Mutating a minibinder against a DUF5648 domain-containing protein

The target is a DUF5648 domain-containing protein from Macrolepiota fuliginosa MF-IS2.

Target sequence: MRAYNAAWTDHFYTTGVQDMNNAVKLGYSRESPPGLVFPHQVPGTVPLFRAVNDNWHDHFYTSSKPDLEVAVGKLGYHQENVAGYLYPVKKCGAIPFYRLVNDQIHDHFYTTSTAEKDNAVHALGYHYEGITGYILPN

Starting binder sequence: DDEEFYRTLSELEAKLSNPNLSEAEKREAIKEFAEKYPDLKEKNLSKYMDFLSVVVQTVKDKEILDEYQQKVVEVAEAYQ

The predicted pose of the binder on its target:
């Protein structure tokens, strides 16, 4: 599940209905989900870690433990619950989950849509950072 | 209708999290939801996964948990 808060310029991702309901209460609006992320570990999947920076109102997601440690230890992020489980390598039927960042508004944006990725880079001031992992198309 | 679906799903989550409901009452709540939204897997896979996620993240009963974790695995296997 994906949601966006325009006042905080923040994208939020979760597999939890309660998490999404709480986000809506905070002013997030639901968006189309980027794909299927598993609520528990399925064979071949790894945790998608979630962290938040309260000063920037930014959620950061990574399957990289070292990147999480830098975010938490040096960049002012606080680790939250695992957002879900995804594939760390390309697998049959799984598609890239792209990560983008806008350093001026402090927002991490994740999508499986090449059209959203290209628009974010060319029109919205985002920089492409690579593939976070692979998720099933919905 | 997305609003009604997620409202009903949130009501299911509240029941499954309620320590005052028996395991039998929780099984009945899951059954009632599934009957209200027949063919959900075929009609909307994202909503189906949201339903499965509520069950596997909330239920403590091992038999229900094992059944619904297997349903999540079956979704993954359909892509292989």
């Amino acid at each position: 599940m994906r949601a966006y808060n325009a006042a905080w310029t923040d994208h939020f991702y979760t597999t939890g209905v309660q998490d999404m309901n709480n986000a809506v209460k905070l002013g997030y609006s639901r968006e189309s989900p980027p794909g299927l992320v598993f609520p528990h570990q399925v064979p071949g999947t790894v945790p998608l870690f979630r962290a938040v920076n309260d000063n920037w109102h930014d959620h950061f997601y990574t399957s990289s433990k070292p990147d999480l440690e830098v975010a938490v230890g040096k960049l002012g992020y606080h680790q939250e619950n695992v957002a879900g489980y995804l594939y760390p390598v390309k697998k049959c039927g799984a598609i890239p989950f792209y990560r983008l960042v806008n350093d001026q508004i402090h927002d991490h944006f994740y999508t499986t849509s090449t059209a959203e990725k290209d628009n974010a880079v060319h029109a919205l001031g985002y920089h492409y950072e690579g593939i976070t992992g692979y998720i099933l198309p919905n | 209708d997305d609003e009604e679906f997620y409202r009903t799903l949130s009501e299911l989550e509240a029941k499954l999290s309620n320590p005052n409901l028996s395991e039998a009452e929780k099984r009945e709540a899951i059954k009632e939801f599934a009957e209200k939204y027949p063919d959900l897997k075929e009609k909307n896979l994202s909503k189906y996964m949201d339903f499965l996620s509520v069950v596997v993240q909330t239920v403590k009963d091992k038999e229900i948990l094992d059944e619904y974790q297997q349903k999540v695995v079956e979704v993954a296997e359909a892509y292989q």

Every structure and binding effect described here is computed, and none has been measured.

1. What does Leu9Lys, in the binder's first helix, do to the starting design? Result: The mutant is predicted to bind far more weakly and is dropped. Leu9 rests against Val17 on a target helix, and with lysine no reliable complex emerges. A charged side chain probably makes a poor cover for this nonpolar spot.

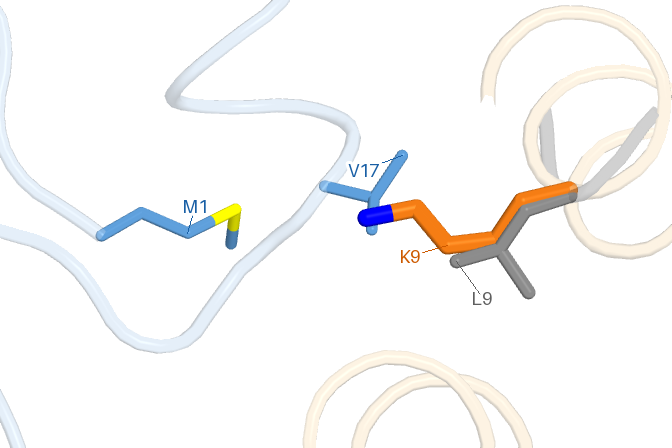
Leu9Lys overlaid on the earlier pose near target Met1 and Val17, with the old side chain gray, the new one orange and target residues blue. Dashes in these pictures mark polar contacts in a single prediction; the discussion ignores those that don't recur across predictions.

2. How does Gln69Lys, in the binder's fourth helix, fare? Result: It outperforms the starting design in silico and becomes the running best. Like glutamine, lysine lies against His40 in a target loop, and its backbone now also hydrogen-bonds to that histidine. Binder Glu13 meanwhile loses its packing against target Gln18. The new bond might help, though it does not involve the lysine side chain.

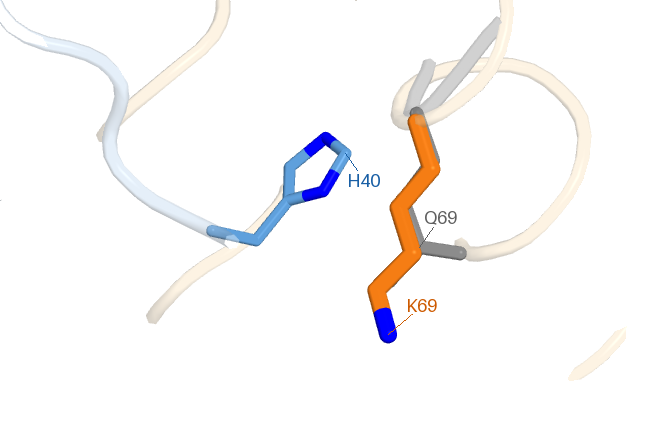
Gln69Lys beside target His40.

3. What follows from Tyr79Ile, near the end of the fourth helix? Result: This mutation is computed to be strongly unfavorable. Tyrosine packs against target Gly93, Leu136 and Pro137 and hydrogen-bonds to the Pro137 backbone. Isoleucine reaches target Tyr87 and Leu136 but cannot form that bond. Elsewhere, binder Met49 and Ala76 gain contacts while Ser46 and Asp50 lose theirs. Nonpolar bulk alone seems not to replace tyrosine.

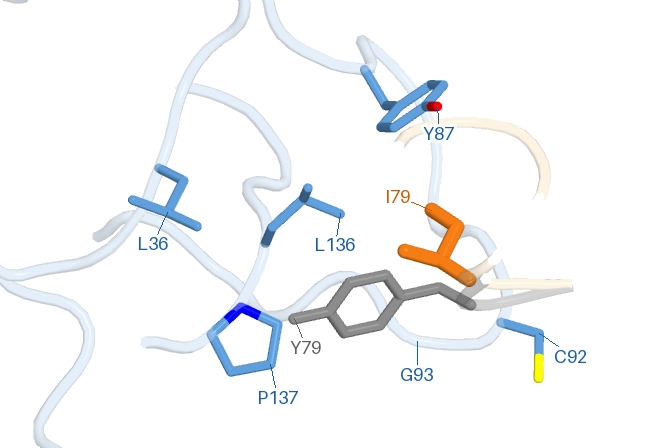
Tyr79Ile with target Tyr87, Gly93, Leu136 and Pro137.

4. What about Glu13Tyr, in the first helix? Result: The score is essentially unchanged, so the running best stands. Glutamate only grazes target Gln18, whereas tyrosine lies against both Val17 and Gln18, and binder Tyr6 picks up target Arg30. Extra contact in this region evidently need not improve the prediction.

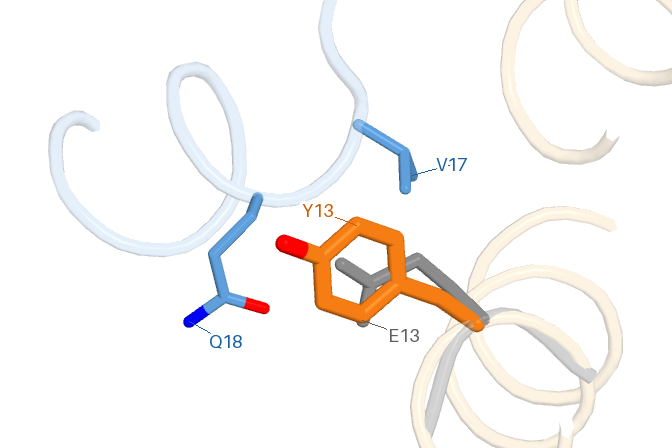
Glu13Tyr beside target Val17 and Gln18.

5. Where does Tyr79Ser leave the design? Result: It is plainly inferior by the score. Serine keeps only target Leu136, giving up Gly93 and both the packing and the hydrogen bond at Pro137. Its hydroxyl presumably sits too close to the helix to reach where tyrosine's does. The contacts do not explain why it costs less than isoleucine.

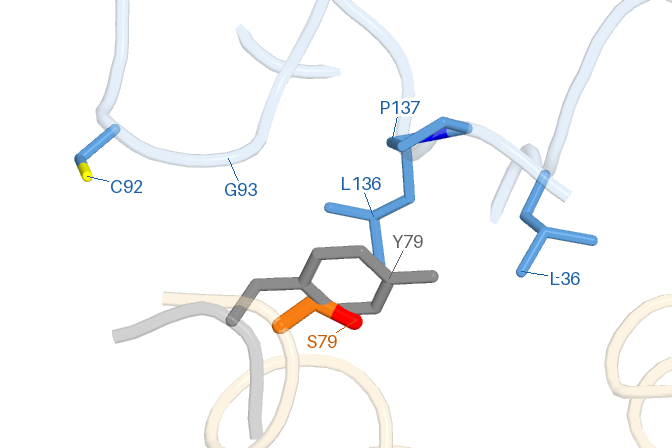
Tyr79Ser near target Gly93, Leu136 and Pro137.

6. What is the effect of Gln57Glu, in the binder's third helix? Result: It is predicted to diminish binding sharply. Both residues hydrogen-bond to target Thr15 and lean on Pro39, although the mutant loses the bond from binder Ser46 to target Asn138. The local contacts offer no explanation. One possibility is that a negative charge is costly to shield from water here.

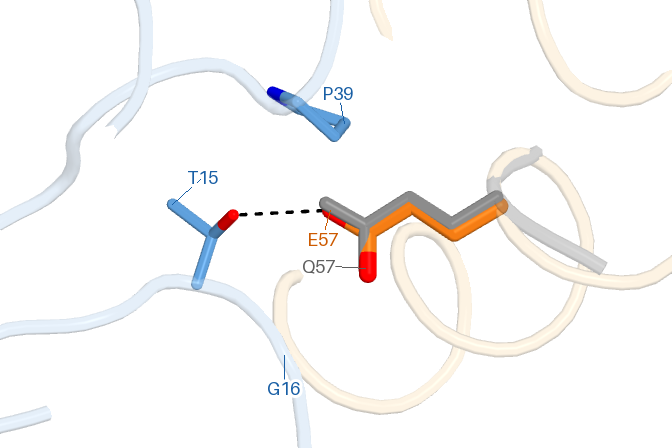
Gln57Glu with target Thr15, Gly16 and Pro39.

7. How does the fourth helix take Ala76Pro? Result: The mutation is predicted to boost binding greatly, and it joins Lys69 in the running best. Alanine touches target Phe38, while proline touches both Phe38 and Cys92. Binder Met49 regains target Leu36, and three binder contacts go: Ser46 with target Asn138, Val72 with Phe38, and Tyr79 with Gly93. Proline often disrupts helices, but here its compact ring may fill a nonpolar space or adjust the helix to the target.

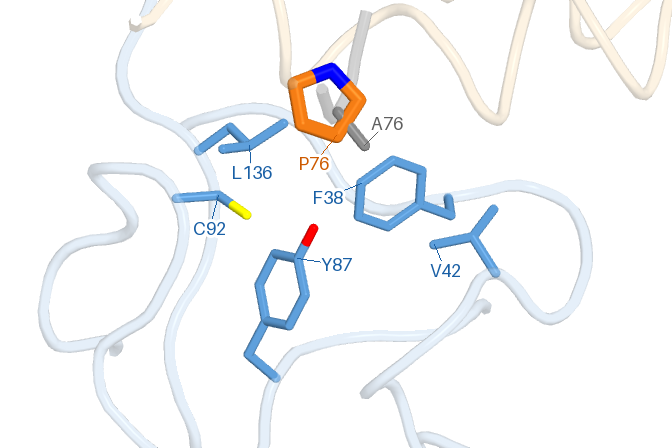
Ala76Pro among target Phe38, Val42, Tyr87, Cys92 and Leu136.

8. With Pro76 in place, what does the reversal Lys69Gln do? Result: The mutant underperforms in silico, so lysine stays. Glutamine now makes the same packing and backbone hydrogen bond with target His40, and binder Glu13 even gains packing and a hydrogen bond at target Gln18. The bond to His40 therefore cannot by itself explain lysine's advantage. Its charge or length may matter, but the contacts do not settle this.

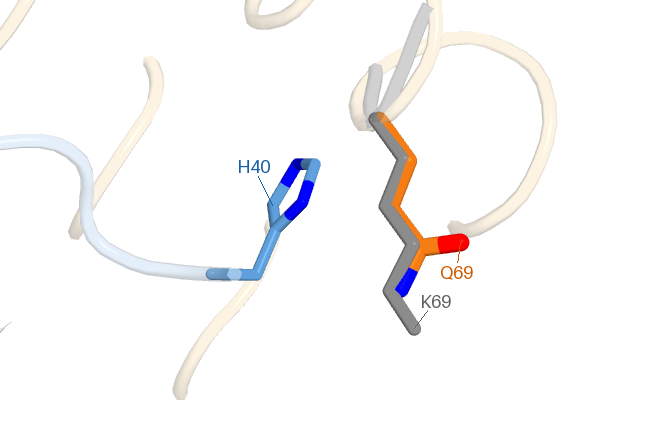
Lys69Gln beside target His40.

9. What happens with Leu45Lys, in the third helix? Result: Binding is predicted to be much weaker. Leu45 meets Leu36 on a target strand, and the lysine mutant has no dependable docked position. As at binder position 9, the likely problem is a charge placed where two nonpolar side chains met.

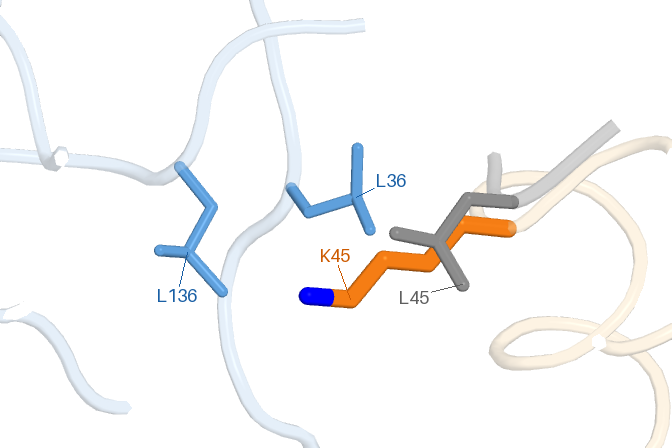
Leu45Lys overlaid on the earlier pose near target Leu36 and Leu136.

10. How does Val73Phe, in the fourth helix, compare with the running best? Result: It is far inferior by the score. Valine sits against target Val42, whereas phenylalanine meets Pro43 instead. Binder Leu45 comes away from target Leu36, and new contacts between binder Glu13 and target Gln18 do not make up the difference. The ring may be too large for valine's place.

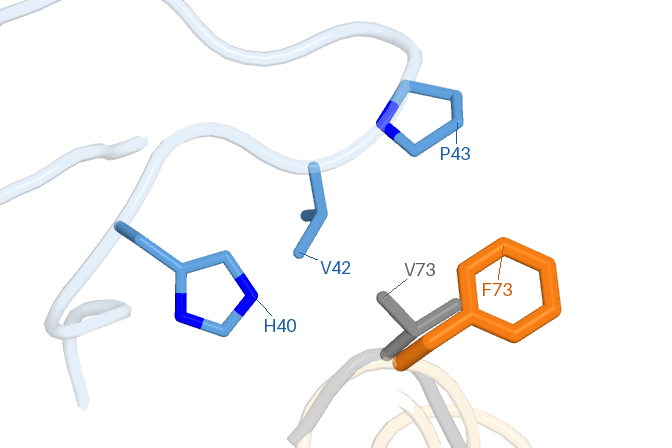
Val73Phe with target His40, Val42 and Pro43.

11. And Val72Met, one position earlier? Result: The change is computed to be highly unfavorable. Valine fits against target Pro39 and His40. Methionine keeps Pro39 and adds Phe38 and Val42, but leaves His40. Binder Leu45 also loses target Leu36, and binder Val56 loses Pro39, suggesting that the longer side chain unsettles the surrounding fit.

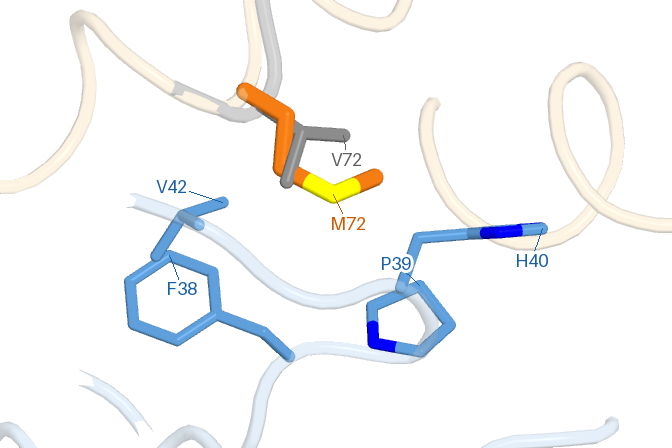
Val72Met with target Phe38, Pro39, His40 and Val42.

12. What comes of Asp50Leu, in the third helix? Result: This mutant underperforms by a wide margin in silico. Aspartate only brushes target Met1. Leucine packs against target Leu36 and Phe38, but the binder as a whole adopts a different pose. The added nonpolar surface may encourage another docking arrangement, so these contacts are not simply additions to the existing interface.

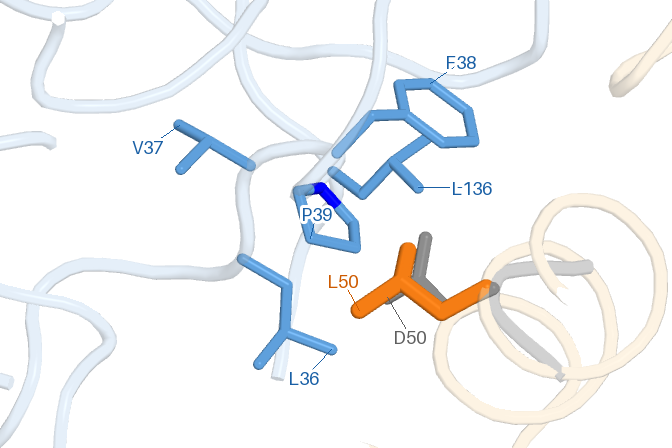
Asp50Leu near target Leu36 and Phe38, with the old binder overlaid on the new pose.

13. What does Tyr79Leu do in the fourth helix? Result: It is predicted to bind much more weakly. Leucine preserves tyrosine's packing against target Leu136 and Pro137, and binder Glu13 and Val72 each gain a contact. What goes missing is the hydrogen bond to the Pro137 backbone. That points to the value of tyrosine's hydroxyl, though its flat ring may also count.

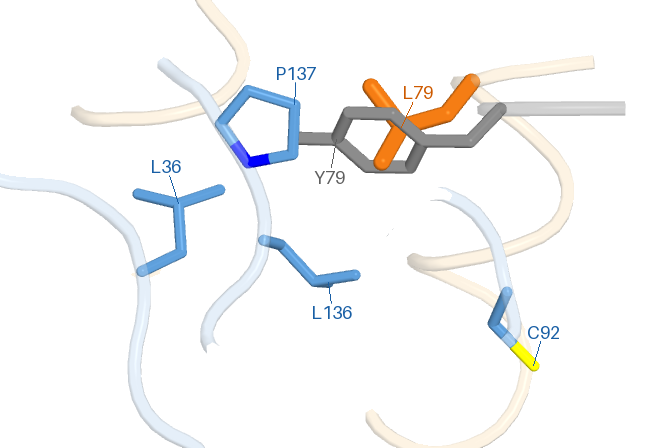
Tyr79Leu with target Leu36, Cys92, Leu136 and Pro137.

14. How does Val72Ala turn out? Result: The score marks it as greatly inferior. Where valine packs against target Pro39 and His40, alanine makes only glancing contact with those two and Phe38. Binder Leu45 also loses target Leu36. A lone methyl group probably leaves this space underfilled.

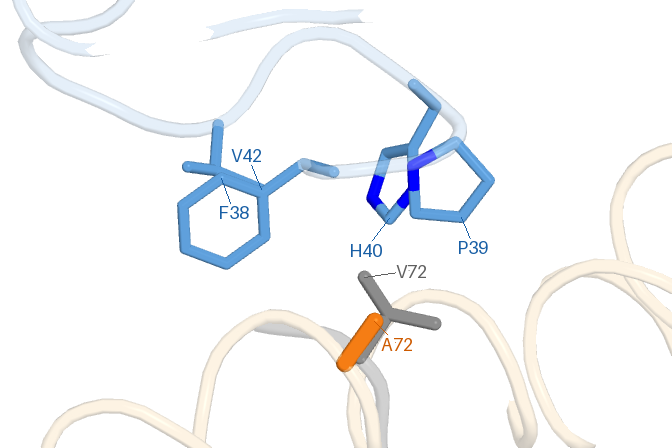
Val72Ala with target Phe38, Pro39, His40 and Val42.

15. What is the outcome of Ser53Asp, in the third helix? Result: A steep drop in binding is predicted. Serine lies against target Pro39, and with aspartate no convincing complex is found. A larger, charged group probably fits poorly against the proline ring, which offers it no hydrogen-bond donor.

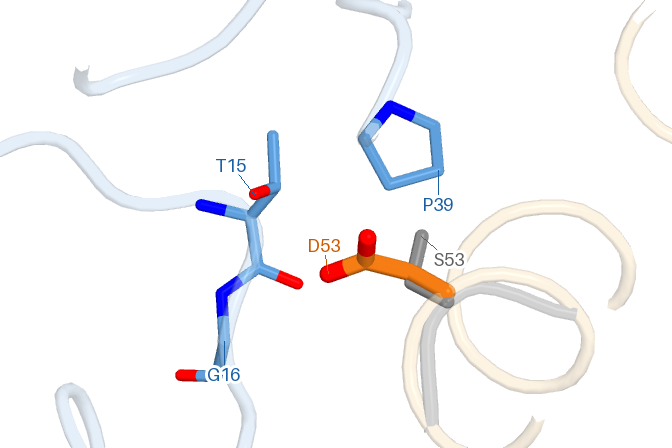
Ser53Asp overlaid on the earlier pose near target Thr15, Gly16 and Pro39.

16. What does Val72Gly bring? Result: It is computed to be very unfavorable. The side chain that met target Pro39 and His40 is gone, and the binder's placement becomes uncertain. Glycine likely leaves a gap and may also loosen the fourth helix.

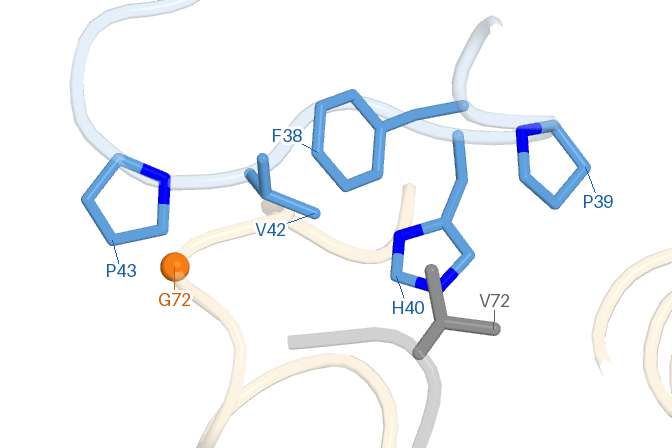
Val72Gly overlaid on the earlier pose near target Phe38, Pro39 and His40.

17. How does Tyr79Glu perform? Result: It underperforms severely in silico. No trustworthy pose remains, so its contacts cannot be read. Glutamate lacks the ring that covers target Leu136 and Pro137, and when charged it cannot donate a hydrogen bond to the Pro137 carbonyl. Either could contribute.

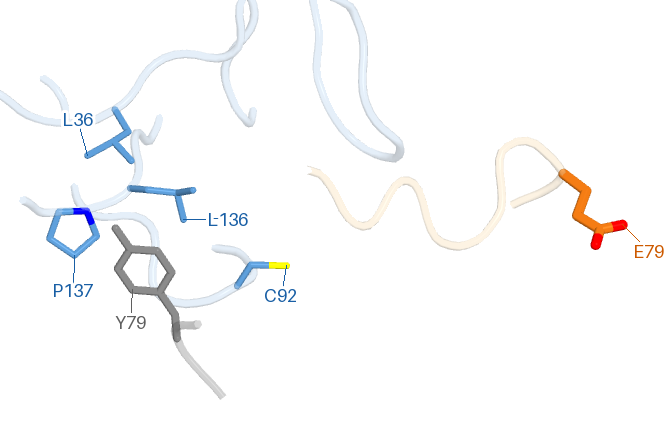
Tyr79Glu overlaid on the earlier pose near target Leu136 and Pro137.

18. What about Val72Ile, a difference of one carbon? Result: The mutant is predicted to bind more weakly, though the loss is smaller than with methionine, alanine or glycine. Isoleucine keeps target Pro39 and His40 and adds Phe38. Binder Glu13 gains target Gln18, but binder Val56 loses His40. Valine-like branching seems to limit the cost, while the extra carbon may crowd the site.

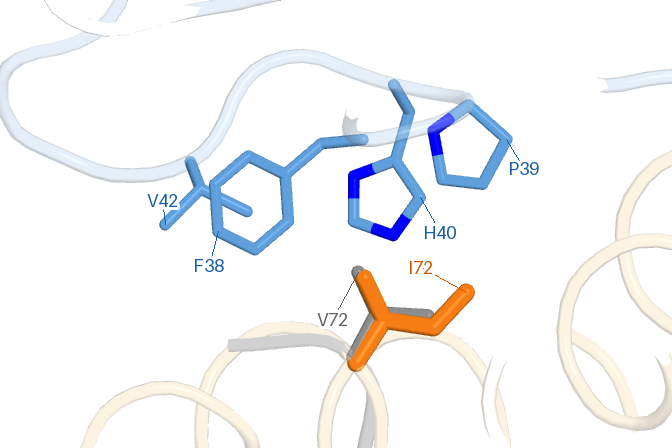
Val72Ile with target Phe38, Pro39, His40 and Val42.

19. What does Tyr79Thr do? Result: It is predicted to diminish binding heavily. Tyrosine's packing and hydrogen bond around target Pro137 give way to a complex too uncertain to interpret. Threonine has a hydroxyl but, like serine, probably lacks the reach to use it as tyrosine does.

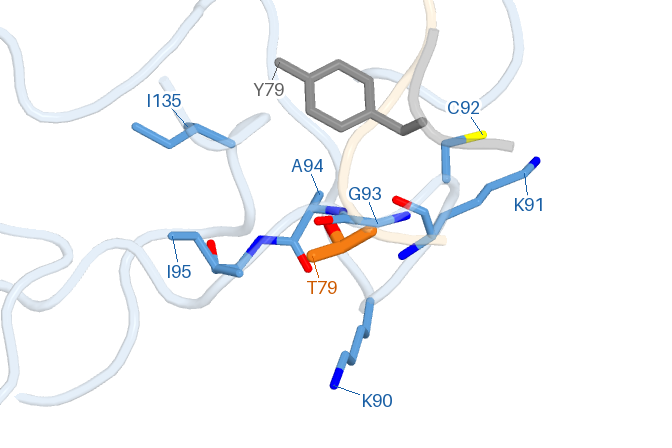
Tyr79Thr overlaid on the earlier pose near target Cys92, Gly93 and Ile135.

The best design overall carries Gln69Lys and Ala76Pro. It is predicted to bind far more tightly than the starting design, with a confidently modelled interface.

Final binder sequence: DDEEFYRTLSELEAKLSNPNLSEAEKREAIKEFAEKYPDLKEKNLSKYMDFLSVVVQTVKDKEILDEYKQKVVEVPEAYQ

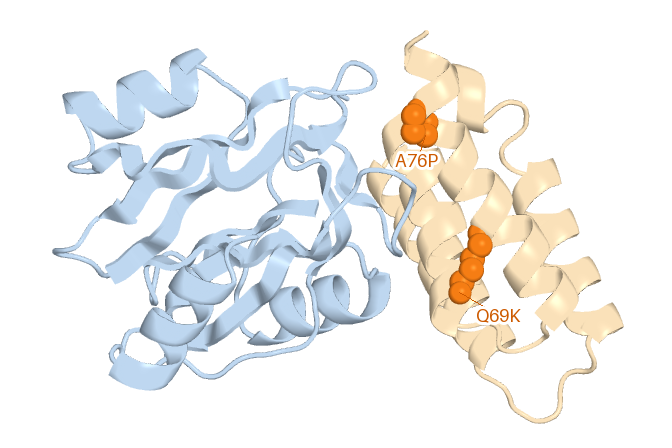
The whole final complex, with the target pale blue, the binder pale orange and the side chains at positions 69 and 76 as orange spheres.

What, then, does this target want from a binder? The predictions favor a closely fitted, mostly nonpolar surface along the target's stretch from Leu36 to Val42. On the binder, that means leucine at 45 against target Leu36, a small neutral serine at 53 against Pro39, valine at 72 against Pro39 and His40, valine at 73 against Val42, and proline at 76 against Phe38 and Cys92. Binder Leu9 covers target Val17 nearby. Binder Ser10, Met49, Val54 and Val56 also make contact, but their preferences are untested.

Among the binder's polar residues, the predictions favor neutral glutamine at 57 by target Thr15 and lysine over glutamine at 69 by His40. Tyrosine at 79 beats every replacement tried, probably because it combines packing against target Leu136 and Pro137 with a hydrogen bond to the Pro137 backbone.

The predictions argue against lysine at binder positions 9 and 45, acidic residues at 53, 57 and 79, larger or smaller side chains at 72, a bulky ring at 73, and leucine at 50. Position 13 accepts either glutamate or tyrosine. Across these mutants, the right size and chemistry at each position appear to matter more than added contact.